The binder covers a largely hydrophobic surface, made of strands and neighboring loops, on the autoproteolytic subunit of translesion error-prone DNA polymerase V from Alphaproteobacteria.

Target sequence: MLDSISYIGPIHSGLALSLPLAPSKVHCGFPSAAEDWLEDKLDLNQKLIKSPSSTFLFRVEGESMTGVGINDGDLLIVDRSIMPKHGKVVVAMVGGDMTVKRLNLKSNPPQLDPANPHFKSITEEFTVWGVVTSSITEL

The binder is a nanobody, numbered sequentially along its chain, and starts as: QVQLVESGGGLVQPGRSLRLSCAASGYLIRILENAWYRQAPGKQRELVASIFGPTSKTYADSVKGRFTISRDNGKNTVYLQMNSLKPEDTAVYYCNVRFFDYWGQGTQVTVSS

Predicted complex (target, then binder):
């Protein structure tokens, strides 16, 4: 088991920051300043964070979830208010360590599955800590 | 659909014991943090005990050494063993999945001579 995650902290609520959202279909280039007069704006915190008081950040250290677009060094937005269901990506505690995996409730007993064929499923007992709702990759 | 059904409450004399049960459906108790809360008349609901993972248990100071939280994963049931009951333990007891708005209807525990 070569991957892990690091707890960063709770989501910090700052000032609202509404940024222009490009038109949903961009045909010939970047939107102009004149198109921003059409009032489409997006605050990323409001978009990505549904329950701030139950939402936390983690940093990914490993590659077991690359098949779902979660890469080494990524930030994870984790919501503890969402009921974990089969197929959700979760942060879970296994033997005192925290990991990110896909929840498999169709196996008996339940297990945690990687999204990378080079990694094995975790069949040891685990407890879900929270549901991953987004990952953020810096390029 | 998540459902939580508490049972095992009743009227007992001080010093006696009760065992509360919380039958859960719609989720697996083994994969989440489960808790017991209680609410006495005119008081705010308070955490009594919680269980997180196979070995991590937390208790309110007022019940340490007297109450034990446990679970049976096969029956999908969480228990609260309450020993050496005192009149101040009188309350409605609720089981809950922590951080979620899923509660049972509660079970009344009354400790009185």
């Amino acid at each position: 088991m070569l991957d892990s995650i690091s707890y960063i902290g709770p989501i910090h609520s700052g000032l609202a920051l509404s940024l222009p959202l490009a038109p949903s279909k961009v045909h010939c280039g970047f939107p102009s300043a004149a198109e921003d007069w059409l009032e489409d704006k997006l605050d990323l915190n409001q978009k990505l964070i549904k329950s701030p008081s139950s939402t936390f950040l983690f940093r990914v250290e490993g590659e077991s979830m690359t098949g779902v677009g979660i890469n080494d060094g990524d930030l994870l937005i984790v919501d503890r208010s969402i009921m974990p269901k089969h197929g959700k990506v979760v942060v879970a505690m296994v033997g005192g360590d925290m990991t990110v995996k896909r929840l498999n409730l169709k196996s008996n007993p339940p297990q945690l599955d990687p999204a990378n064929p080079h990694f094995k499923s975790i069949t040891e007992e685990f407890t879900v800590w929270g549901v991953v709702t987004s990952s953020i990759t810096e390029l | 659909q998540v459902q939580l059904v508490e049972s095992g409450g009743g009227l007992v004399q001080p010093g006696r014991s009760l065992r509360l049960s919380c039958a859960a459906s719609g989720y697996l108790i083994r994969i989440l943090e489960n808790a017991w809360y209680r609410q006495a008349p005119g008081k705010q609901r308070e955490l009594v005990a919680s269980i997180f993972g196979p070995t991590s248990k937390t208790y309110a100071d007022s019940v340490k050494g007297r109450f034990t939280i446990s679970r049976d994963n096969g029956k999908n049931t969480v228990y609260l063993q309450m020993n050496s009951l005192k009149p101040e333990d009188t309350a409605v007891y609720y089981c809950n999945v922590r951080f979620f708005d899923y509660w049972g209807q509660g079970t009344q525990v009354t400790v009185s001579s």

Its CDR1 loop lies against the target's Met83, Pro84, Pro110, Phe126 and Val128. CDR2 covers the target's Met93, Glu125, Thr127 and Trp129, and CDR3 follows the stretch from Arg80 to Met83. All structures and effects on binding here come from computation, not experiment. Each mutant is built on, and compared with, the best design so far, called the template.

## Mutant 1: the CDR3 phenylalanines

The edits are phenylalanine 99 to glycine and phenylalanine 100 to glycine. Phe99 rests on the target's Arg80, and Phe100 on its Ser81, Ile82 and Met83. The change is predicted to be neutral for binding, so the template stands. Gly99 only grazes the target, while Gly100 forms a backbone hydrogen bond with the target's Ser81. Either the rings contribute little or this bond makes up for them.

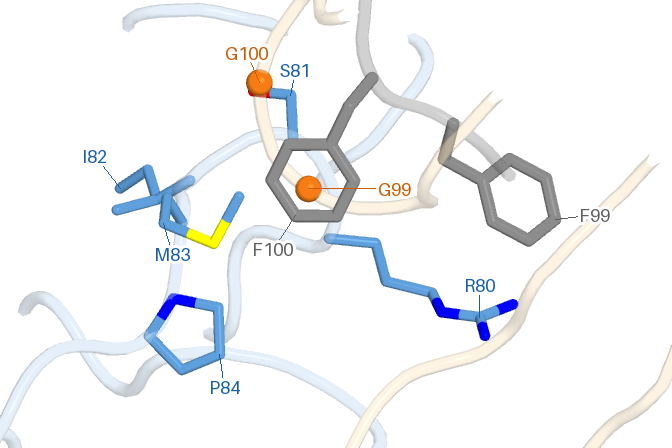
Glycines at binder positions 99 and 100 near the target's Arg80 to Pro84, with old side chains gray, new ones orange and target residues blue. Each close-up shows one of several predicted models, with close polar atoms joined by dashes; the description keeps to bonds found in a majority of the models.

## Mutant 2: positions 31 and 100

Next come isoleucine 31 to valine and phenylalanine 100 to tyrosine. Ile31 touches the target's Phe126 and Val128, pairing backbones with the latter; Phe100 covers target residues 81 to 83. Set against the template, the variant shows inferior predicted binding. Val31 keeps the pairing but loses the packing against Val128, and Tyr100 adds a hydrogen bond to the target's Ile82 backbone. Lost packing or the cost of burying a hydroxyl could be responsible.

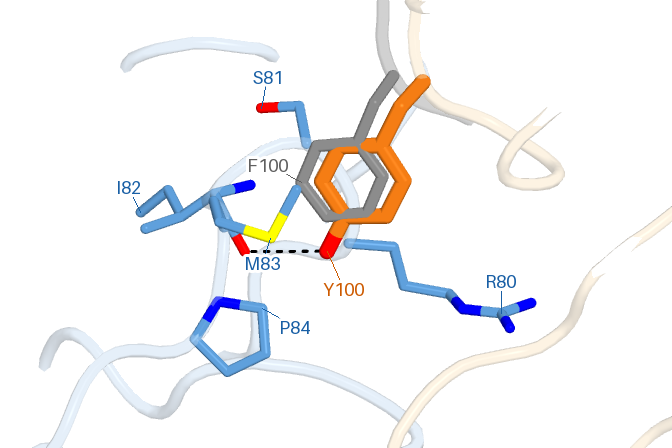
Phenylalanine 100 to tyrosine, beside the target's Ser81, Ile82 and Met83.

## Mutant 3: positions 52 and 54

In CDR2, we take phenylalanine 52 to isoleucine and proline 54 to leucine. Phe52 spans the target's Met93, Thr127 and Trp129, and Pro54 meets its Glu125. The computed effect on binding is neutral, and neither edit is kept. Ile52 reaches only Thr127, and Leu54 finds no stable partner. New packing between the binder's Ile31 and the target's Leu103 may compensate.

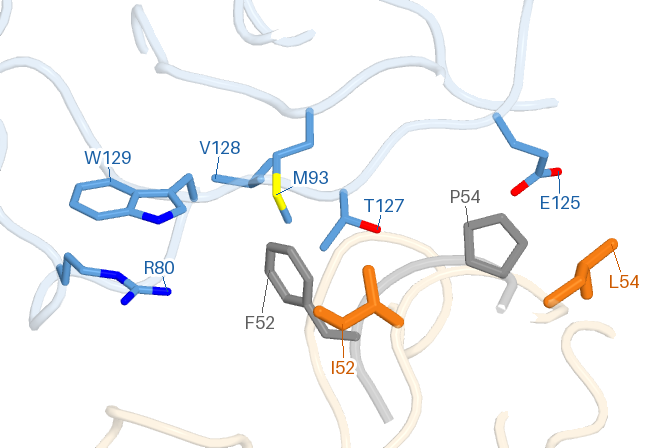
Phenylalanine 52 to isoleucine and proline 54 to leucine, near the target's Met93, Glu125, Thr127 and Trp129.

## Mutant 4: positions 30 and 54

Arg30 leans on the target's Pro110, and Pro54 on its Glu125. With arginine 30 to tryptophan and proline 54 to glutamate, predicted affinity falls. Trp30 spreads over the target's Pro110, Glu125 and Phe126, but Glu54 puts a negative charge beside Glu125. Repulsion plausibly outweighs the added packing.

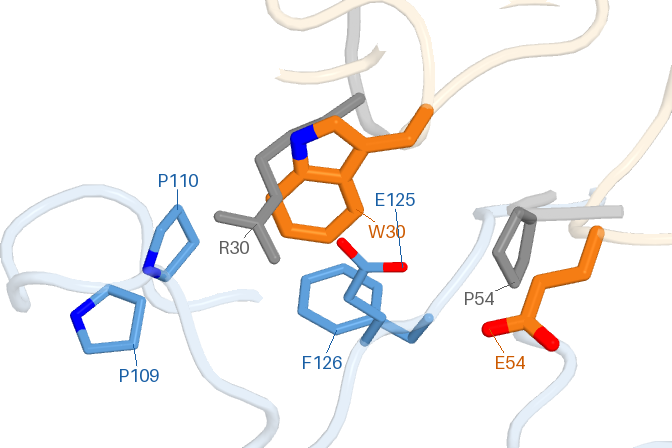
Arginine 30 to tryptophan and proline 54 to glutamate, near the target's Pro110, Glu125 and Phe126.

## Mutant 5: positions 33 and 102

Glu33 in CDR1 brushes the target's Arg80 and Thr127, while Tyr102 in CDR3 lies on its Met83. Changing glutamate 33 to serine and tyrosine 102 to valine is expected to weaken binding. Ser33 only skims Thr127, and Val102 loses contact. Removing a negative charge near Arg80 may matter, as may uncovering Met83.

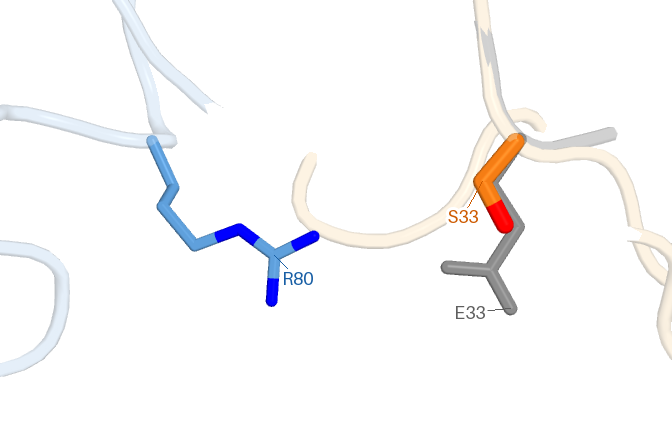
Glutamate 33 to serine, near the target's Arg80.

## Mutant 6: positions 30 and 99

The edits are arginine 30 to tyrosine and phenylalanine 99 to tyrosine, whose old side chains touch the target's Pro110 and Arg80, respectively. The change is modelled as neutral for binding, leaving the template in place. Tyr30 moves onto the target's Glu125 and makes a backbone hydrogen bond to its Thr127; Tyr99 adds a hydrogen bond to Arg80. New hydrogen bonds may gain little when they merely replace bonds to water.

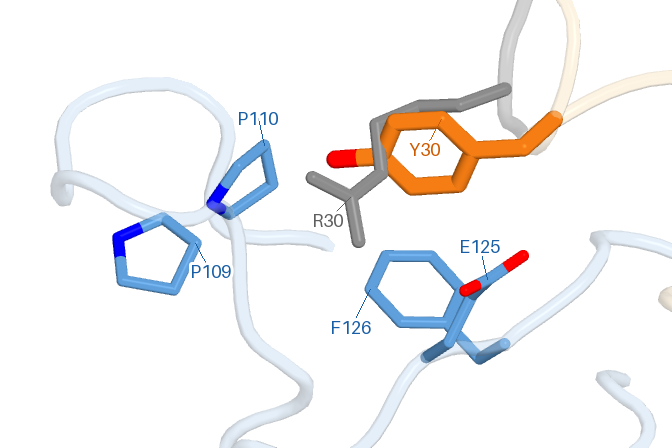
Arginine 30 to tyrosine, near the target's Pro110, Glu125 and Phe126.

## Mutant 7: positions 32 and 52

Here we have leucine 32 to tryptophan and phenylalanine 52 to asparagine. Leu32 sits on the target's Met83 and Pro84, and Phe52 on its Met93, Thr127 and Trp129. The variant's predicted binding is inferior to the template's. Trp32 leaves Met83 and reaches the target's Val128 and Trp129, while Asn52 hardly engages. A polar amide probably suits this greasy patch poorly, though the bulky tryptophan could also be responsible.

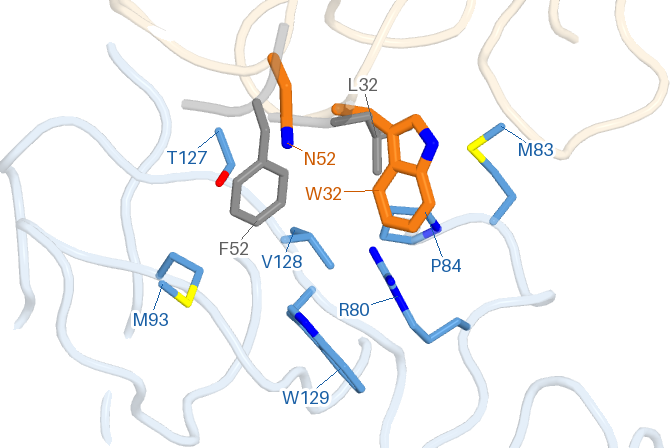
Leucine 32 to tryptophan and phenylalanine 52 to asparagine, near the target's Pro84, Met93 and Trp129.

## Mutant 8: positions 98 and 101

This mutant carries arginine 98 to phenylalanine and aspartate 101 to asparagine, at CDR3 positions without lasting target contacts. The computed effect is favorable for binding, and both edits enter the template. Phe98 settles against the target's Arg80, Pro84, Val128 and Trp129, and Asn101 hydrogen-bonds to its Ser81 backbone. The binder's Tyr27 also gains the target's Pro84 and Leu105. The benefit may come from this packing or from removing a positive charge near Arg80.

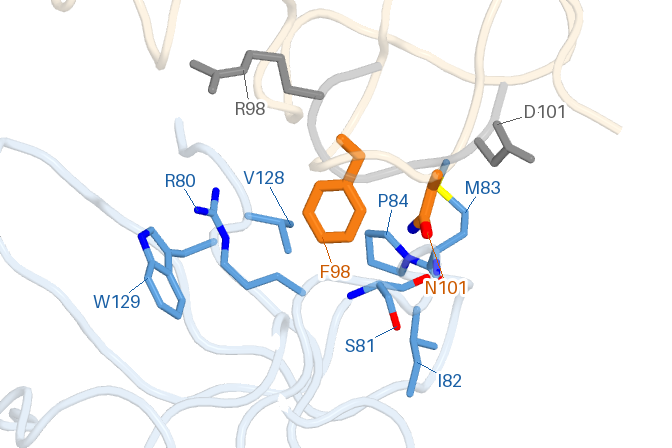
Arginine 98 to phenylalanine and aspartate 101 to asparagine, near the target's Arg80, Ser81, Pro84 and Trp129.

## Mutant 9: positions 27 and 102

Tyr27 now touches the target's Met83, Pro84 and Leu105 and hydrogen-bonds to the Pro84 backbone; Tyr102 also touches Met83. With tyrosine 27 to valine and tyrosine 102 to arginine, predicted affinity stays about where it was, and so does the template. Val27 retains only Met83, and Arg102 makes no stable contact. The binder's Phe100 moves onto Met83, perhaps standing in for the lost rings.

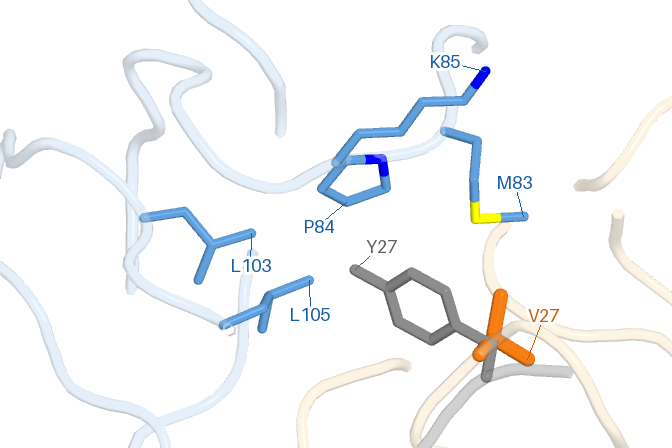
Tyrosine 27 to valine, near the target's Met83, Pro84 and Leu105.

## Mutant 10: positions 30 and 99

Arg30 now only skirts the target around Pro110 and Phe126, while Phe99 rests on the target's Ser54 and Arg80. Introducing arginine 30 to glutamate and phenylalanine 99 to serine is expected to make no real difference to binding, and neither is retained. Both new residues make only glancing contact. Tolerance of a charge reversal and a lost ring suggests that these positions are peripheral.

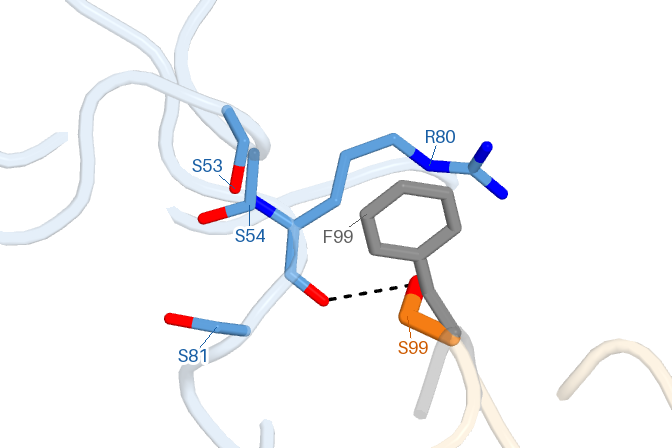
Phenylalanine 99 to serine, near the target's Ser54 and Arg80.

## Mutant 11: positions 53 and 54

The CDR2 edits are glycine 53 to serine and proline 54 to serine. Gly53 makes a backbone hydrogen bond to the target's Thr127, and Pro54 just brushes its Glu125. The change is predicted to help binding, and both serines join the template. The binder's Ser53 makes little contact, but its Ser54 hydrogen-bonds to Glu125 through both backbone and side chain. Serine offers an amide hydrogen and a hydroxyl that proline lacks, which likely suits the acidic partner.

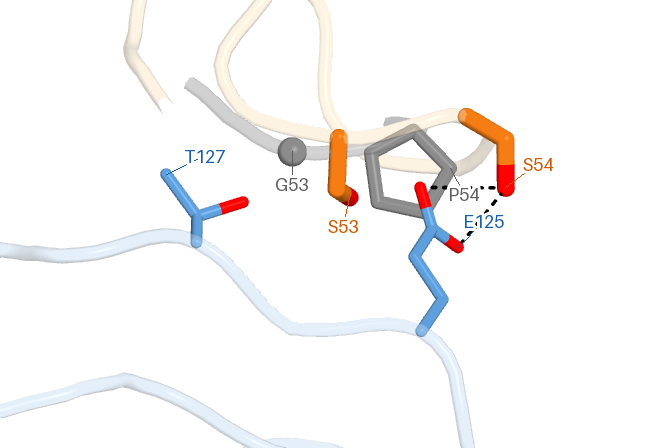
Glycine 53 to serine and proline 54 to serine, beside the target's Glu125 and Thr127.

## Mutant 12: positions 28 and 31

In CDR1, we take leucine 28 to proline and isoleucine 31 to valine. Leu28 grazes the target's Leu105 and Pro110; Ile31 touches its Leu103, Pro110, Phe126 and Val128. The variant shows superior predicted binding and becomes the template. Pro28 nestles against Leu105 and Pro110, while Val31 keeps Pro110, Phe126 and the backbone pairing with Val128. The binder's Tyr27 regains the target's Pro84 and Leu105, which it lost in mutant 11. Proline may stiffen the loop into a good fit. Since Val31 also appears in mutant 2, its value may depend on its neighbors.

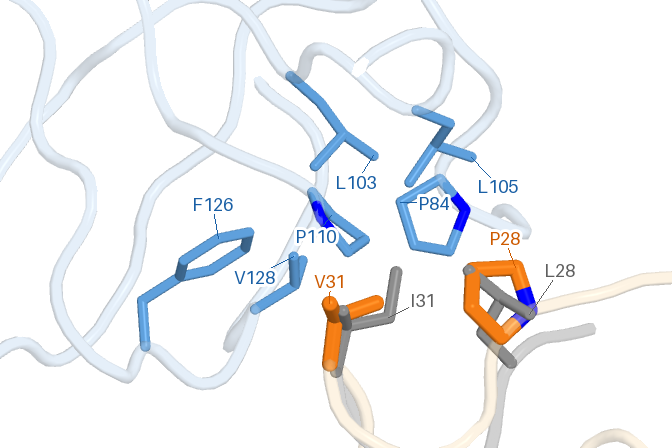
Leucine 28 to proline and isoleucine 31 to valine, near the target's Leu105, Pro110, Phe126 and Val128.

## Mutant 13: positions 31 and 52

The edits are valine 31 to phenylalanine and phenylalanine 52 to methionine. Val31 lies on the target's Pro110 and Phe126, and Phe52 on its Met93, Thr127 and Trp129. The computed effect is strongly unfavorable for binding. Phe31 extends to the target's Leu105, the binder's Pro28 comes off Pro110, and Met52 loses Trp129. Isoleucine 52 loses that contact without an overall penalty in mutant 3, so crowding by Phe31 is the more appealing explanation.

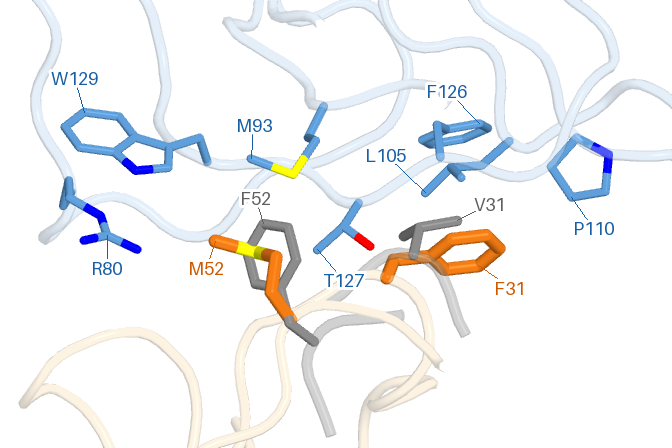
Valine 31 to phenylalanine and phenylalanine 52 to methionine, near the target's Leu105, Pro110, Phe126 and Trp129.

## Mutant 14: positions 33 and 101

Glu33 is in slight contact with the target's Thr127, and Asn101 now has no steady partner. With glutamate 33 to isoleucine and asparagine 101 to aspartate, predicted affinity falls sharply. The new residues engage no more than the old, though the binder's Phe98 leaves the target's Arg80. The contacts do not explain so large a loss; as in mutant 5, a negative charge near Arg80 disappears from position 33.

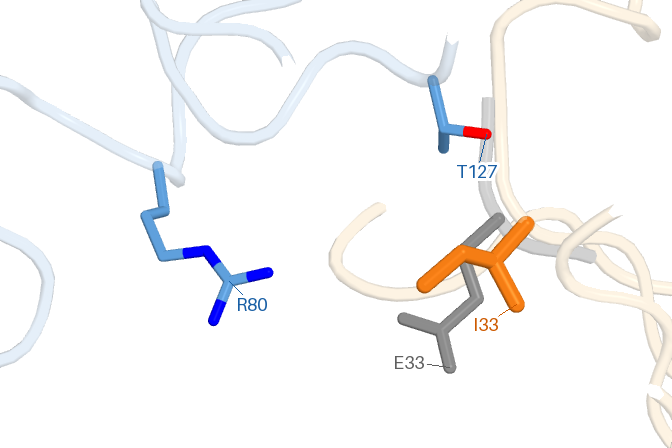
Glutamate 33 to isoleucine, near the target's Arg80 and Thr127.

## Mutant 15: positions 53 and 98

The binder's Ser53 skims the target's Glu125 and Thr127, and Phe98 rests on its Arg80. Changing serine 53 to leucine and phenylalanine 98 to asparagine is expected to weaken binding. Leu53 presses against the target's Glu125 and Phe126, and Asn98 loses contact. A bulky hydrophobic group may disturb the polar setting around Glu125, although the lost ring could contribute.

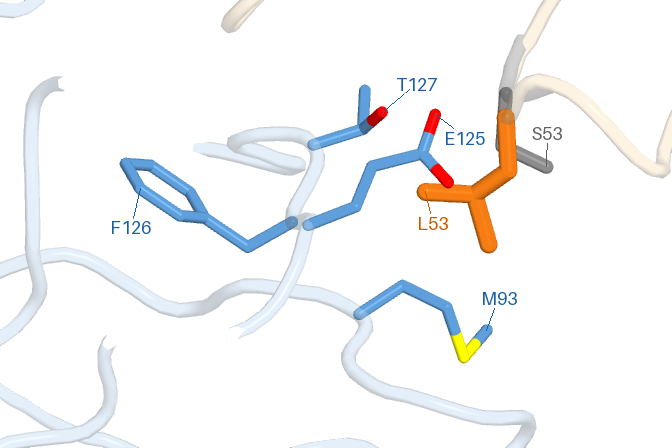
Serine 53 to leucine, near the target's Glu125, Phe126 and Thr127.

## Mutant 16: positions 98 and 101

The edits are phenylalanine 98 to glycine, at the contact with the target's Arg80, and asparagine 101 to aspartate, which involves no stable contact. The change is predicted to be neutral for binding, so the template stays. Neither new residue holds the target, but the binder's Phe100 gains the target's Ile82 and Pro84. The ring at 98 thus seems dispensable here. This shifts suspicion toward Ile33 in mutant 14 and Leu53 in mutant 15.

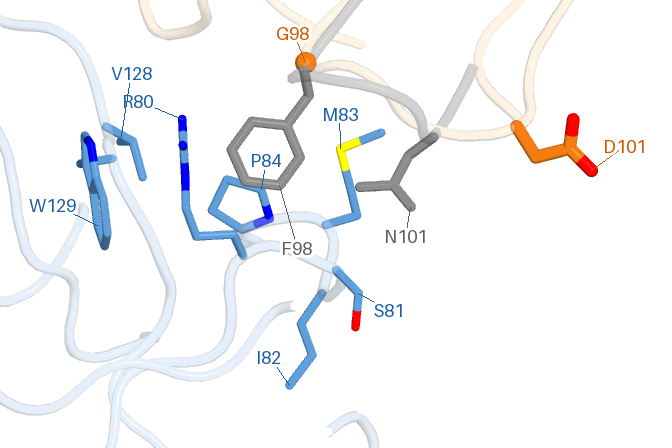
Phenylalanine 98 to glycine and asparagine 101 to aspartate, near the target's Arg80, Ser81 and Pro84.

## Mutant 17: positions 32 and 52

We take leucine 32 to phenylalanine and phenylalanine 52 to tryptophan. Leu32 touches the target's Pro84, and Phe52 its Met93, Thr127 and Trp129. Against the template, the variant's predicted binding is far inferior. Trp52 keeps the same partners and Phe32 adds the target's Val128, but the binder's Tyr27 loses its packing and hydrogen bond with Pro84. The larger rings may wedge CDR1 out of place.

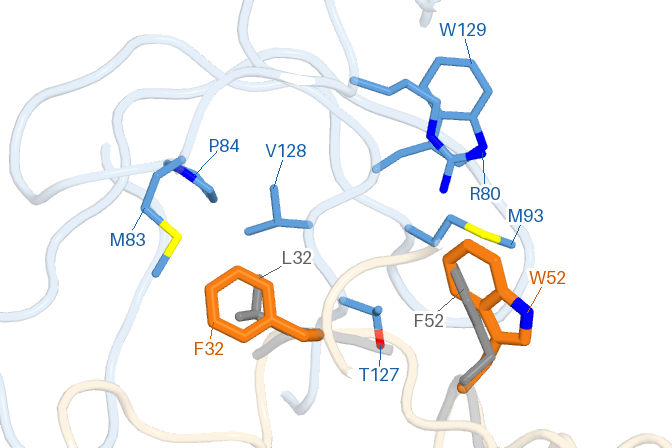
Leucine 32 to phenylalanine and phenylalanine 52 to tryptophan, near the target's Pro84, Met93, Val128 and Trp129.

## The resulting design

The best design is mutant 12, which carries Pro28, Val31, Ser53, Ser54, Phe98 and Asn101. Its predicted binding is far better than the starting design's, and its interface is modelled with confidence.

Final sequence: QVQLVESGGGLVQPGRSLRLSCAASGYPIRVLENAWYRQAPGKQRELVASIFSSTSKTYADSVKGRFTISRDNGKNTVYLQMNSLKPEDTAVYYCNVFFFNYWGQGTQVTVSS

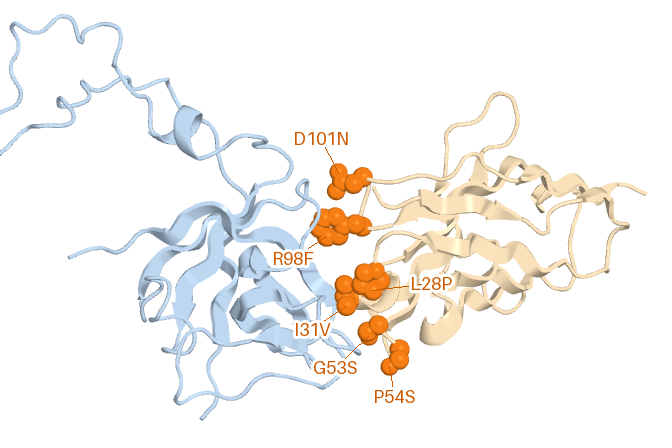
The final complex, with the target pale blue, the binder pale orange and side chains that differ from the start as orange spheres.

## What this target wants

Because the edits come in pairs, preferences at single positions remain inferences. The predictions favor a compact, hydrophobic CDR1: proline 28 against the target's Leu105 and Pro110, a small branched residue at 31 pairing backbones with its Val128, and leucine 32 on its Pro84. In CDR2, they favor phenylalanine 52 over the target's Met93, Thr127 and Trp129, a small residue at 53, and a hydrogen-bond donor such as serine at 54 facing its Glu125. Glutamate 33 appears worth keeping despite its sparse contacts.

Binder positions 27, 30 and 98 to 102 look more forgiving, although the predictions favor moving away from arginine at 98, near the target's Arg80. They argue against aromatic rings at 31 or 32, bulk at 53, a polar or oversized residue at 52, and a negative charge at 54.